# Recognition of Autophagy-related protein 8B by a nanobody

The target is Autophagy-related protein 8B: MAKSSFKLDHTLERRQAEANRIREKYSDRIPVIVEKAERSDIPDIDKKKYLVPADLTVGQFVYVVRKRIKLSPEKAIFIFVKNTLPPTAALMSAIYEENKDEDGFLYMTYSGENTFGLL

The starting nanobody, numbered sequentially along its chain, is: QVQLQESGGGLVQAGGSLRLSCAASGRTSNIASMGWYRQAPGKERELVATITSSGIIKYADSVRGRFTIARDNAKNTVYLQMNSLNPEDTAVYYCNADLLDSSGLSIDDYWGQGTQVTVSS

Computed backbone of the complex, before any changes:
Amino acid sequence: MAKSSFKLDHTLERRQAEANRIREKYSDRIPVIVEKAERSDIPDIDKKKYLVPADLTVGQFVYVVRKRIKLSPEKAIFIFVKNTLPPTAALMSAIYEENKDEDGFLYMTYSGENTFGLL
Amino acid sequence: QVQLQESGGGLVQAGGSLRLSCAASGRTSNIASMGWYRQAPGKERELVATITSSGIIKYADSVRGRFTIARDNAKNTVYLQMNSLNPEDTAVYYCNADLLDSSGLSIDDYWGQGTQVTVSS
Repeated sequence: MAKSSFKLDHTLERRQAEANRIREKYSDRIPVIVEKAERSDIPDIDKKKYLVPADLTVGQFVYVVRKRIKLSPEKAIFIFVKNTLPPTAALMSAIYEENKDEDGFLYMTYSGENTFGLL
Repeated sequence: QVQLQESGGGLVQAGGSLRLSCAASGRTSNIASMGWYRQAPGKERELVATITSSGIIKYADSVRGRFTIARDNAKNTVYLQMNSLNPEDTAVYYCNADLLDSSGLSIDDYWGQGTQVTVSS
């Protein structure tokens, strides 16, 4: 099972403190870590830590990530939570409450399966 | 790409006052919040006070009523007025700033080098 590089770079205590700080300061936002799947050749993302409006949908956030990595319009992107594709119409706040890590962050992994799906 | 410069620390007797300043320079256009944290020897860094760009203020319980945070948005400067100081306030005080990127979704935090506050009895 692939381990998050954010979790490798930061102790649980520091991650918990940061998530708590974000939730206290920005009560209408949720703290999200976005990372690339290990075996995908989709472009890397330049920032991992996001403060996502609670009322943003999953689909709207996927669009943000797509723009952030500058993905070509013809290529697909998929964003997973705990190895499952969340519904695009779901609110990020609902996904957060169901799937937040013990450290208080929501972890999402993105992948380009365009080449896999075209085989 | 933000630098934080603290000033105003020093030695003061119990019951006295100090005013800390922290000026942000560099790429300051997207500062979402500024604030103060402190760390006493052998302790973890703890919140003292924060103020967001929208004016939301938070204080640690231990300083509520004695400390006041204020922000001058035109100068990207935050101030901490510290009154009725006691020896338990002795610590290194760190300025902090949170910056949002142009999307408003990604955040980075920046920290000053810290300023020593020592309260003698």

All structures and binding effects described here are computed predictions, not laboratory measurements.

## CDR1 and the CDR3 acid at position 108

The first mutant carries A32I in CDR1, which is predicted to help binding. Alanine and isoleucine both rest against target Y26, so the larger aliphatic side chain probably covers that ring better. Elsewhere, a close approach between like charges, binder E44 and target E13, disappears and may account for some of the gain. This mutant becomes the working design.

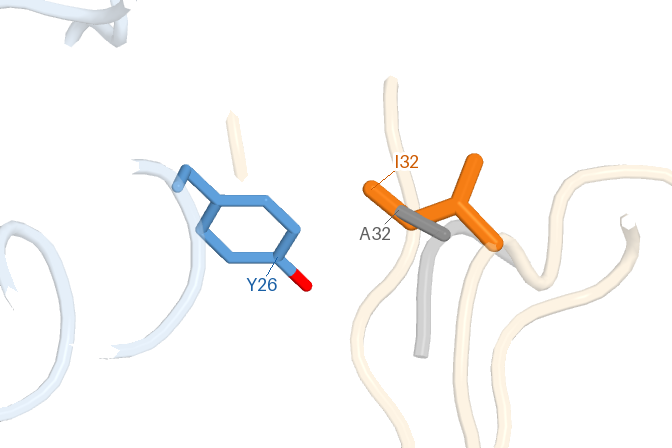
A32I beside target Y26, with the old side chain in gray, the new one in orange and the target in blue. Each close-up shows one of several predicted models, with close polar atoms joined by dashes; the text counts only contacts that most of the models share.

In this binder, the CDR3 substitution D108N reduces predicted binding. The aspartate forms a salt bridge with target K47, whereas the mutant cannot be placed on the target with confidence. Asparagine is nearly the same size but neutral, which points to the missing charge. D108 stays.

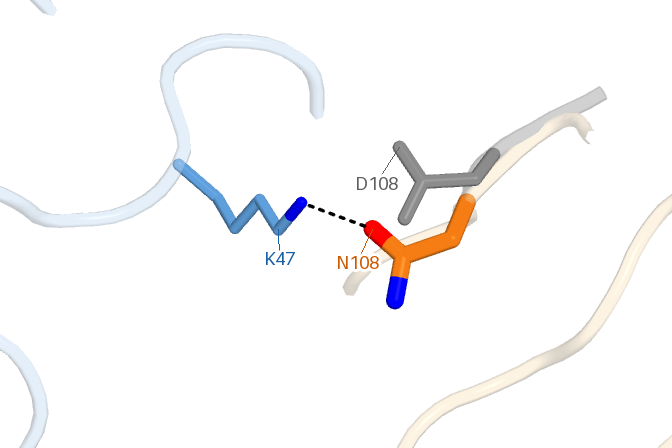
D108N with target K47.

If the binder acquires D108E, the complex is expected to be about as stable as before. Glutamate keeps the salt bridge to target K47 and also lies against that residue. The flexible lysine seems able to pair with an acid of either length. The working design is unchanged.

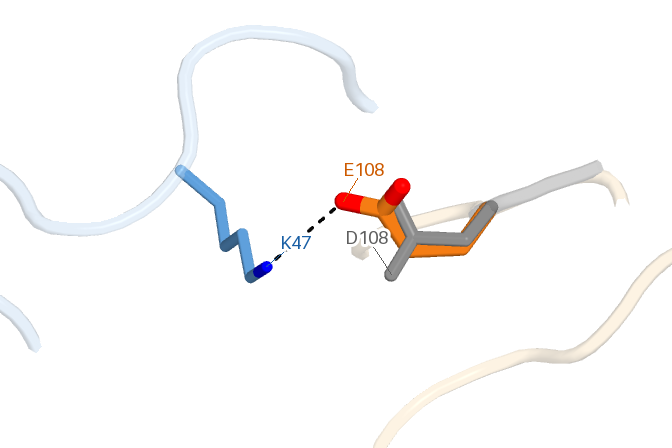
D108E with target K47.

The next mutant carries S33F in CDR1, which is computed to hurt binding severely. Serine hydrogen-bonds to target K25 and Y26, where a helix gives way to a loop. With phenylalanine, no reliable binding arrangement emerges. The ring has no hydroxyl to offer and is probably too large for the space, so S33 is retained.

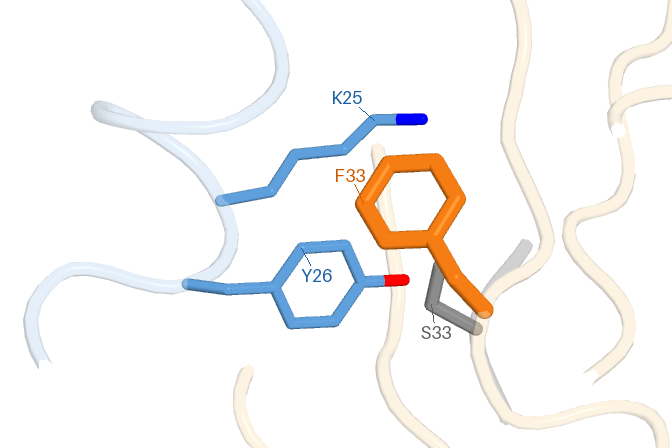
S33F near target K25 and Y26.

## The CDR3 strand and CDR2

In the working design, S106A in CDR3 boosts predicted binding. Serine touches target K47 and Y50 and hydrogen-bonds to the backbone of target K49. Alanine gives up the hydrogen bond but keeps the packing, and binder L100 now reaches target L51. A small nonpolar group may suit this spot because it is cheaper to remove from water than a hydroxyl. The substitution is carried forward.

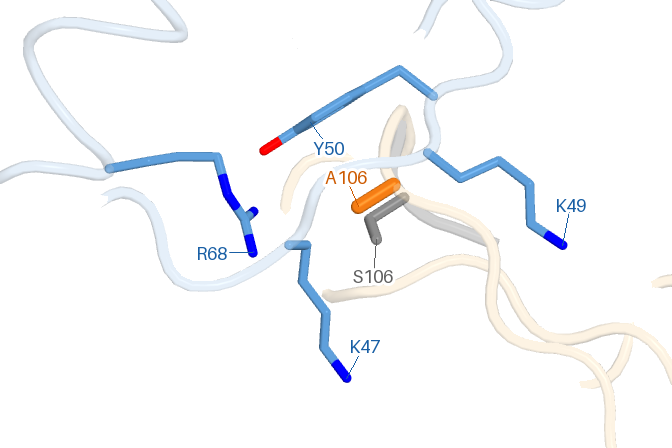
S106A with target K47, K49, Y50 and R68.

With K58I in CDR2, the complex is expected to be more stable. The lysine's salt bridge to target E24 gives way to isoleucine packing against target E24 and K25, and binder T52 also settles against K25. The binder loses a hydrogen bond from N96 to target K25 and a salt bridge from D98 to target R21, but its D109 no longer crowds the like charge of target E18. Nonpolar contact along the helix and reduced repulsion plausibly outweigh the losses. I58 joins the working design.

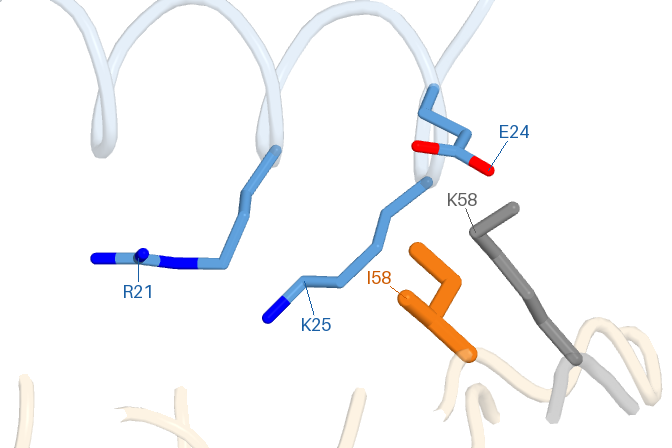
K58I with target R21, E24 and K25.

Binding is next modelled for A106I, which hurts it greatly. Where alanine meets target K47 and Y50, isoleucine meets target Y50, V52, F61 and V64. Binder L105 loses its backbone pairing with target L51 and takes over the hydrogen bond to target R29 from binder G104, while binder L100 leaves L51. The loop appears to slip out of register to house the bulkier side chain. A106 is kept.

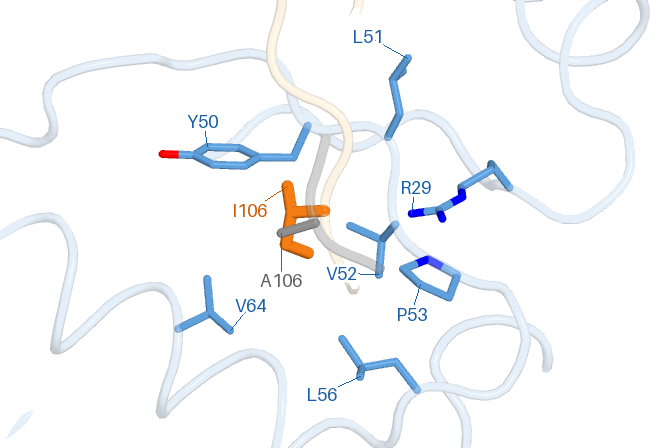
A106I, with the old binder overlaid on the new pose, among target R29, Y50, L51, V52, P53, L56 and V64.

## Around target Y26 and L51

In this binder, I32F reduces computed binding. Phenylalanine contacts target Y26 just as isoleucine does, but binder T52 parts from target K25. Salt bridges from binder D98 to target R21 and from binder D109 to target K49 appear without making up the difference. Since isoleucine fares better than both alanine and phenylalanine, the site probably prefers intermediate bulk. I32 remains.

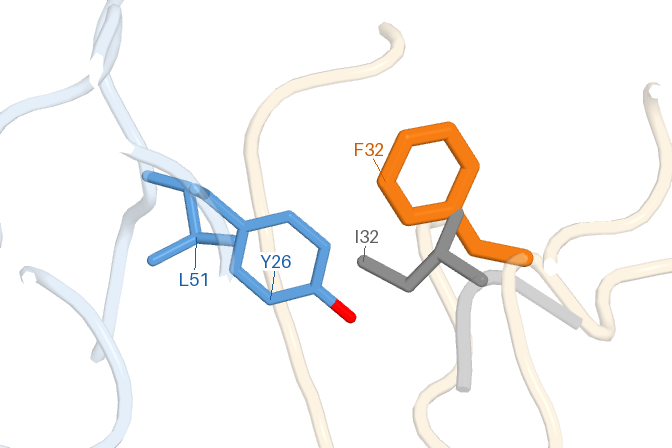
I32F with target Y26 and L51.

If CDR3 acquires L100G, the complex is predicted to be far less stable. Leucine leans on target L51, whereas glycine makes no lasting contact. Binder D98 and D109 again gain salt bridges to target R21 and K49, respectively, and again these do not compensate. The likely costs are an uncovered hydrophobic patch and a more flexible loop. The working design keeps L100.

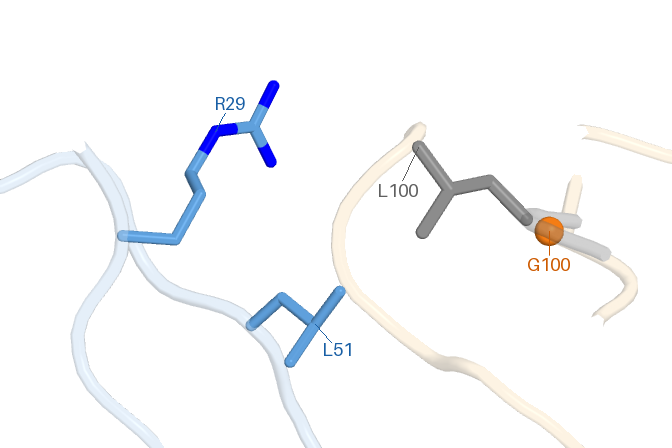
L100G with target R29 and L51.

## CDR3 and the target's charged side chains

The next mutant carries D109Y, which is predicted to help binding. In the working design the aspartate has no consistent partner on the target. Tyrosine lies against target E18, on a helix, and hydrogen-bonds to it, while binder T50 gains a hydrogen bond to target K25. A long, neutral hydrogen-bond donor presumably suits a neighboring glutamate better than another acid does. Y109 is adopted.

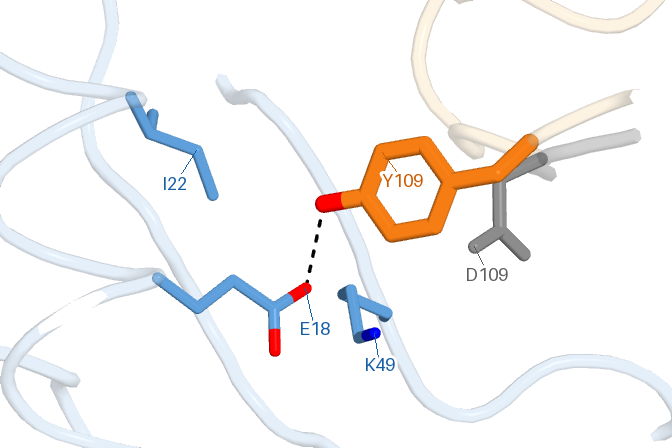
D109Y with target E18, I22 and K49.

In this updated binder, D108N sharply reduces predicted binding. Asparagine still reaches target K47, but a hydrogen bond replaces the salt bridge, and no other contact changes. This strengthens the inference that the negative charge itself matters here. D108 is retained.

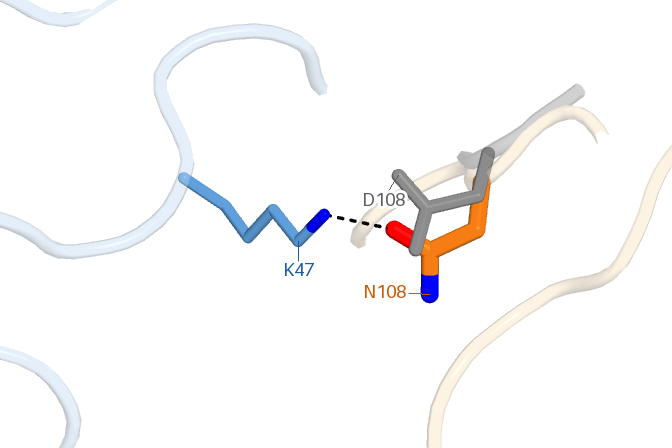
D108N beside target K47.

If the same design acquires D108E, the complex is expected to be about as stable as before. Glutamate again preserves the salt bridge and adds packing against target K47, to no evident benefit. In both backgrounds, charge seems to count for more than length. The aspartate stays.

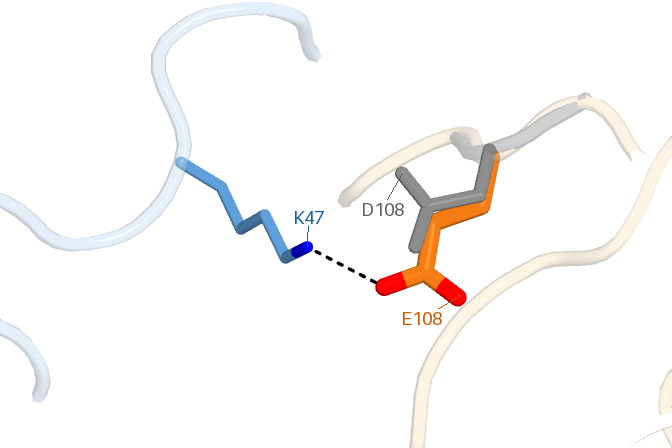
D108E beside target K47.

Binding is then modelled for G104D, which neither helps nor hurts appreciably. The glycine's backbone hydrogen bond to target R29 is replaced by an aspartate salt bridge to target R68, but binder D101 and S103 both lose their hold on that arginine. Binder L100 gains contact with target R29, and binder L105 with target V52. The arginine seems simply to exchange partners, and G104 is kept.

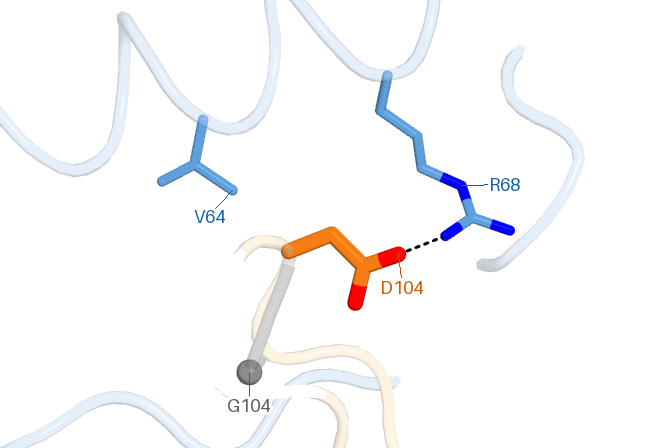
G104D, with the old binder overlaid on the new pose, near target V64 and R68.

## Serines of CDR1 and CDR3

In this binder, S33P greatly reduces predicted binding. Proline touches target K25 but lacks the serine's hydrogen bonds to target K25 and Y26. Binder I32 also leaves Y26, and framework residues Y37 and E44 lose their links to target R21 and R14. New polar contacts, from binder N96 and D98 to target R21 and from binder W111 to target E18, suggest that the nanobody shifts to a poorer seat on the helix. S33 stays.

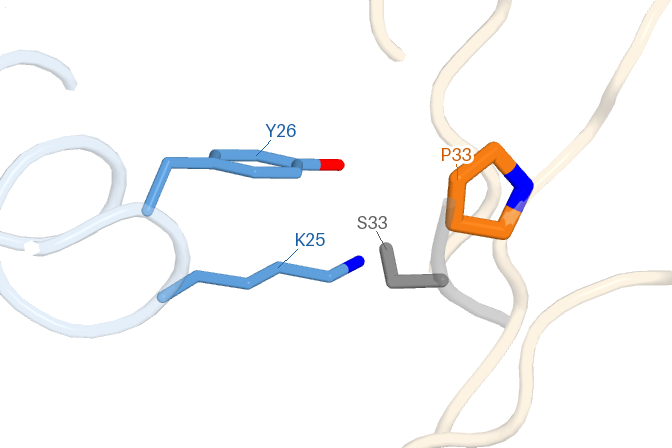
S33P near target K25 and Y26.

With S103A in CDR3, the predicted stability of the complex is essentially unchanged. The serine's hydrogen bond to target R68 disappears, and alanine finds no regular partner. The bond may be dispensable because binder D101 still pairs with that arginine. The substitution is not carried forward.

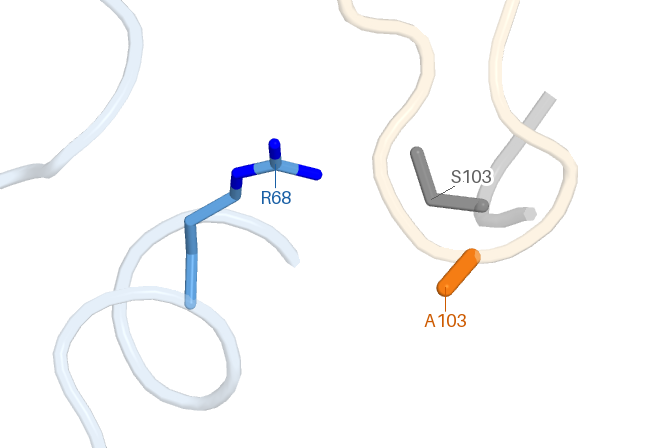
S103A with target R68.

Another mutant carries S33I, which is computed to hurt binding severely. Serine hydrogen-bonds to target K25 and Y26, but the isoleucine mutant yields no trustworthy model of the complex, so its contacts cannot explain the loss. Together with phenylalanine and proline, it suggests a need for small size, a hydroxyl or both. S33 is retained.

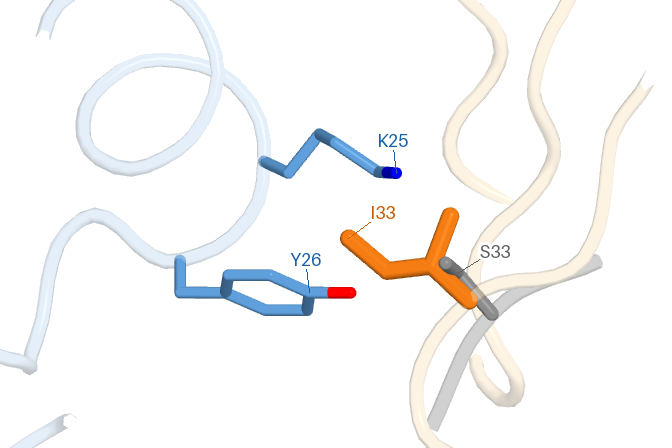
S33I, with the mutant overlaid on the earlier design's pose, near target K25 and Y26.

## The interface as a whole

The best design combines A32I, K58I, S106A and D109Y. It is predicted to bind far better than the starting nanobody, and its interface is modelled with confidence.

Its sequence is: QVQLQESGGGLVQAGGSLRLSCAASGRTSNIISMGWYRQAPGKERELVATITSSGIIIYADSVRGRFTIARDNAKNTVYLQMNSLNPEDTAVYYCNADLLDSSGLAIDYYWGQGTQVTVSS

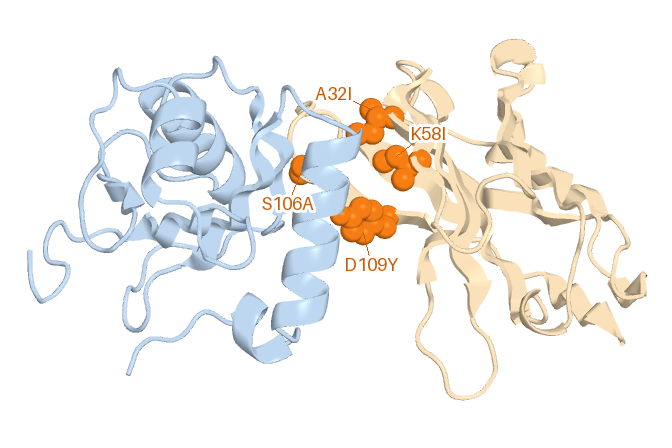
The whole final complex, with the target in pale blue, the binder in pale orange and the side chains that differ from the start as orange spheres.

The predictions favor a CDR3 that runs alongside the target's strand, with the backbones of binder L105 and I107 paired to target L51 and K49. The L105 side chain covers target P53, F61 and V64, and I107 covers target K49 and L51, although neither position is varied here. Around this core, the binder does best with a small nonpolar residue at 106, leucine at 100 against target L51, and an acid of either length at 108 for target K47.

Along the target helix and the adjoining Y26, the favored binder residues are serine at 33, a medium-sized aliphatic side chain at both 32 and 58, and tyrosine at 109 facing target E18. Binder positions 103 and 104, near target R68, tolerate the substitutions tried.

The predictions argue against neutralizing binder position 108, replacing S33 with a nonpolar residue, stripping the side chain from 100, or adding an aromatic ring at 32 or branched bulk at 106. Extra salt bridges elsewhere do not rescue the mutants that lose close packing.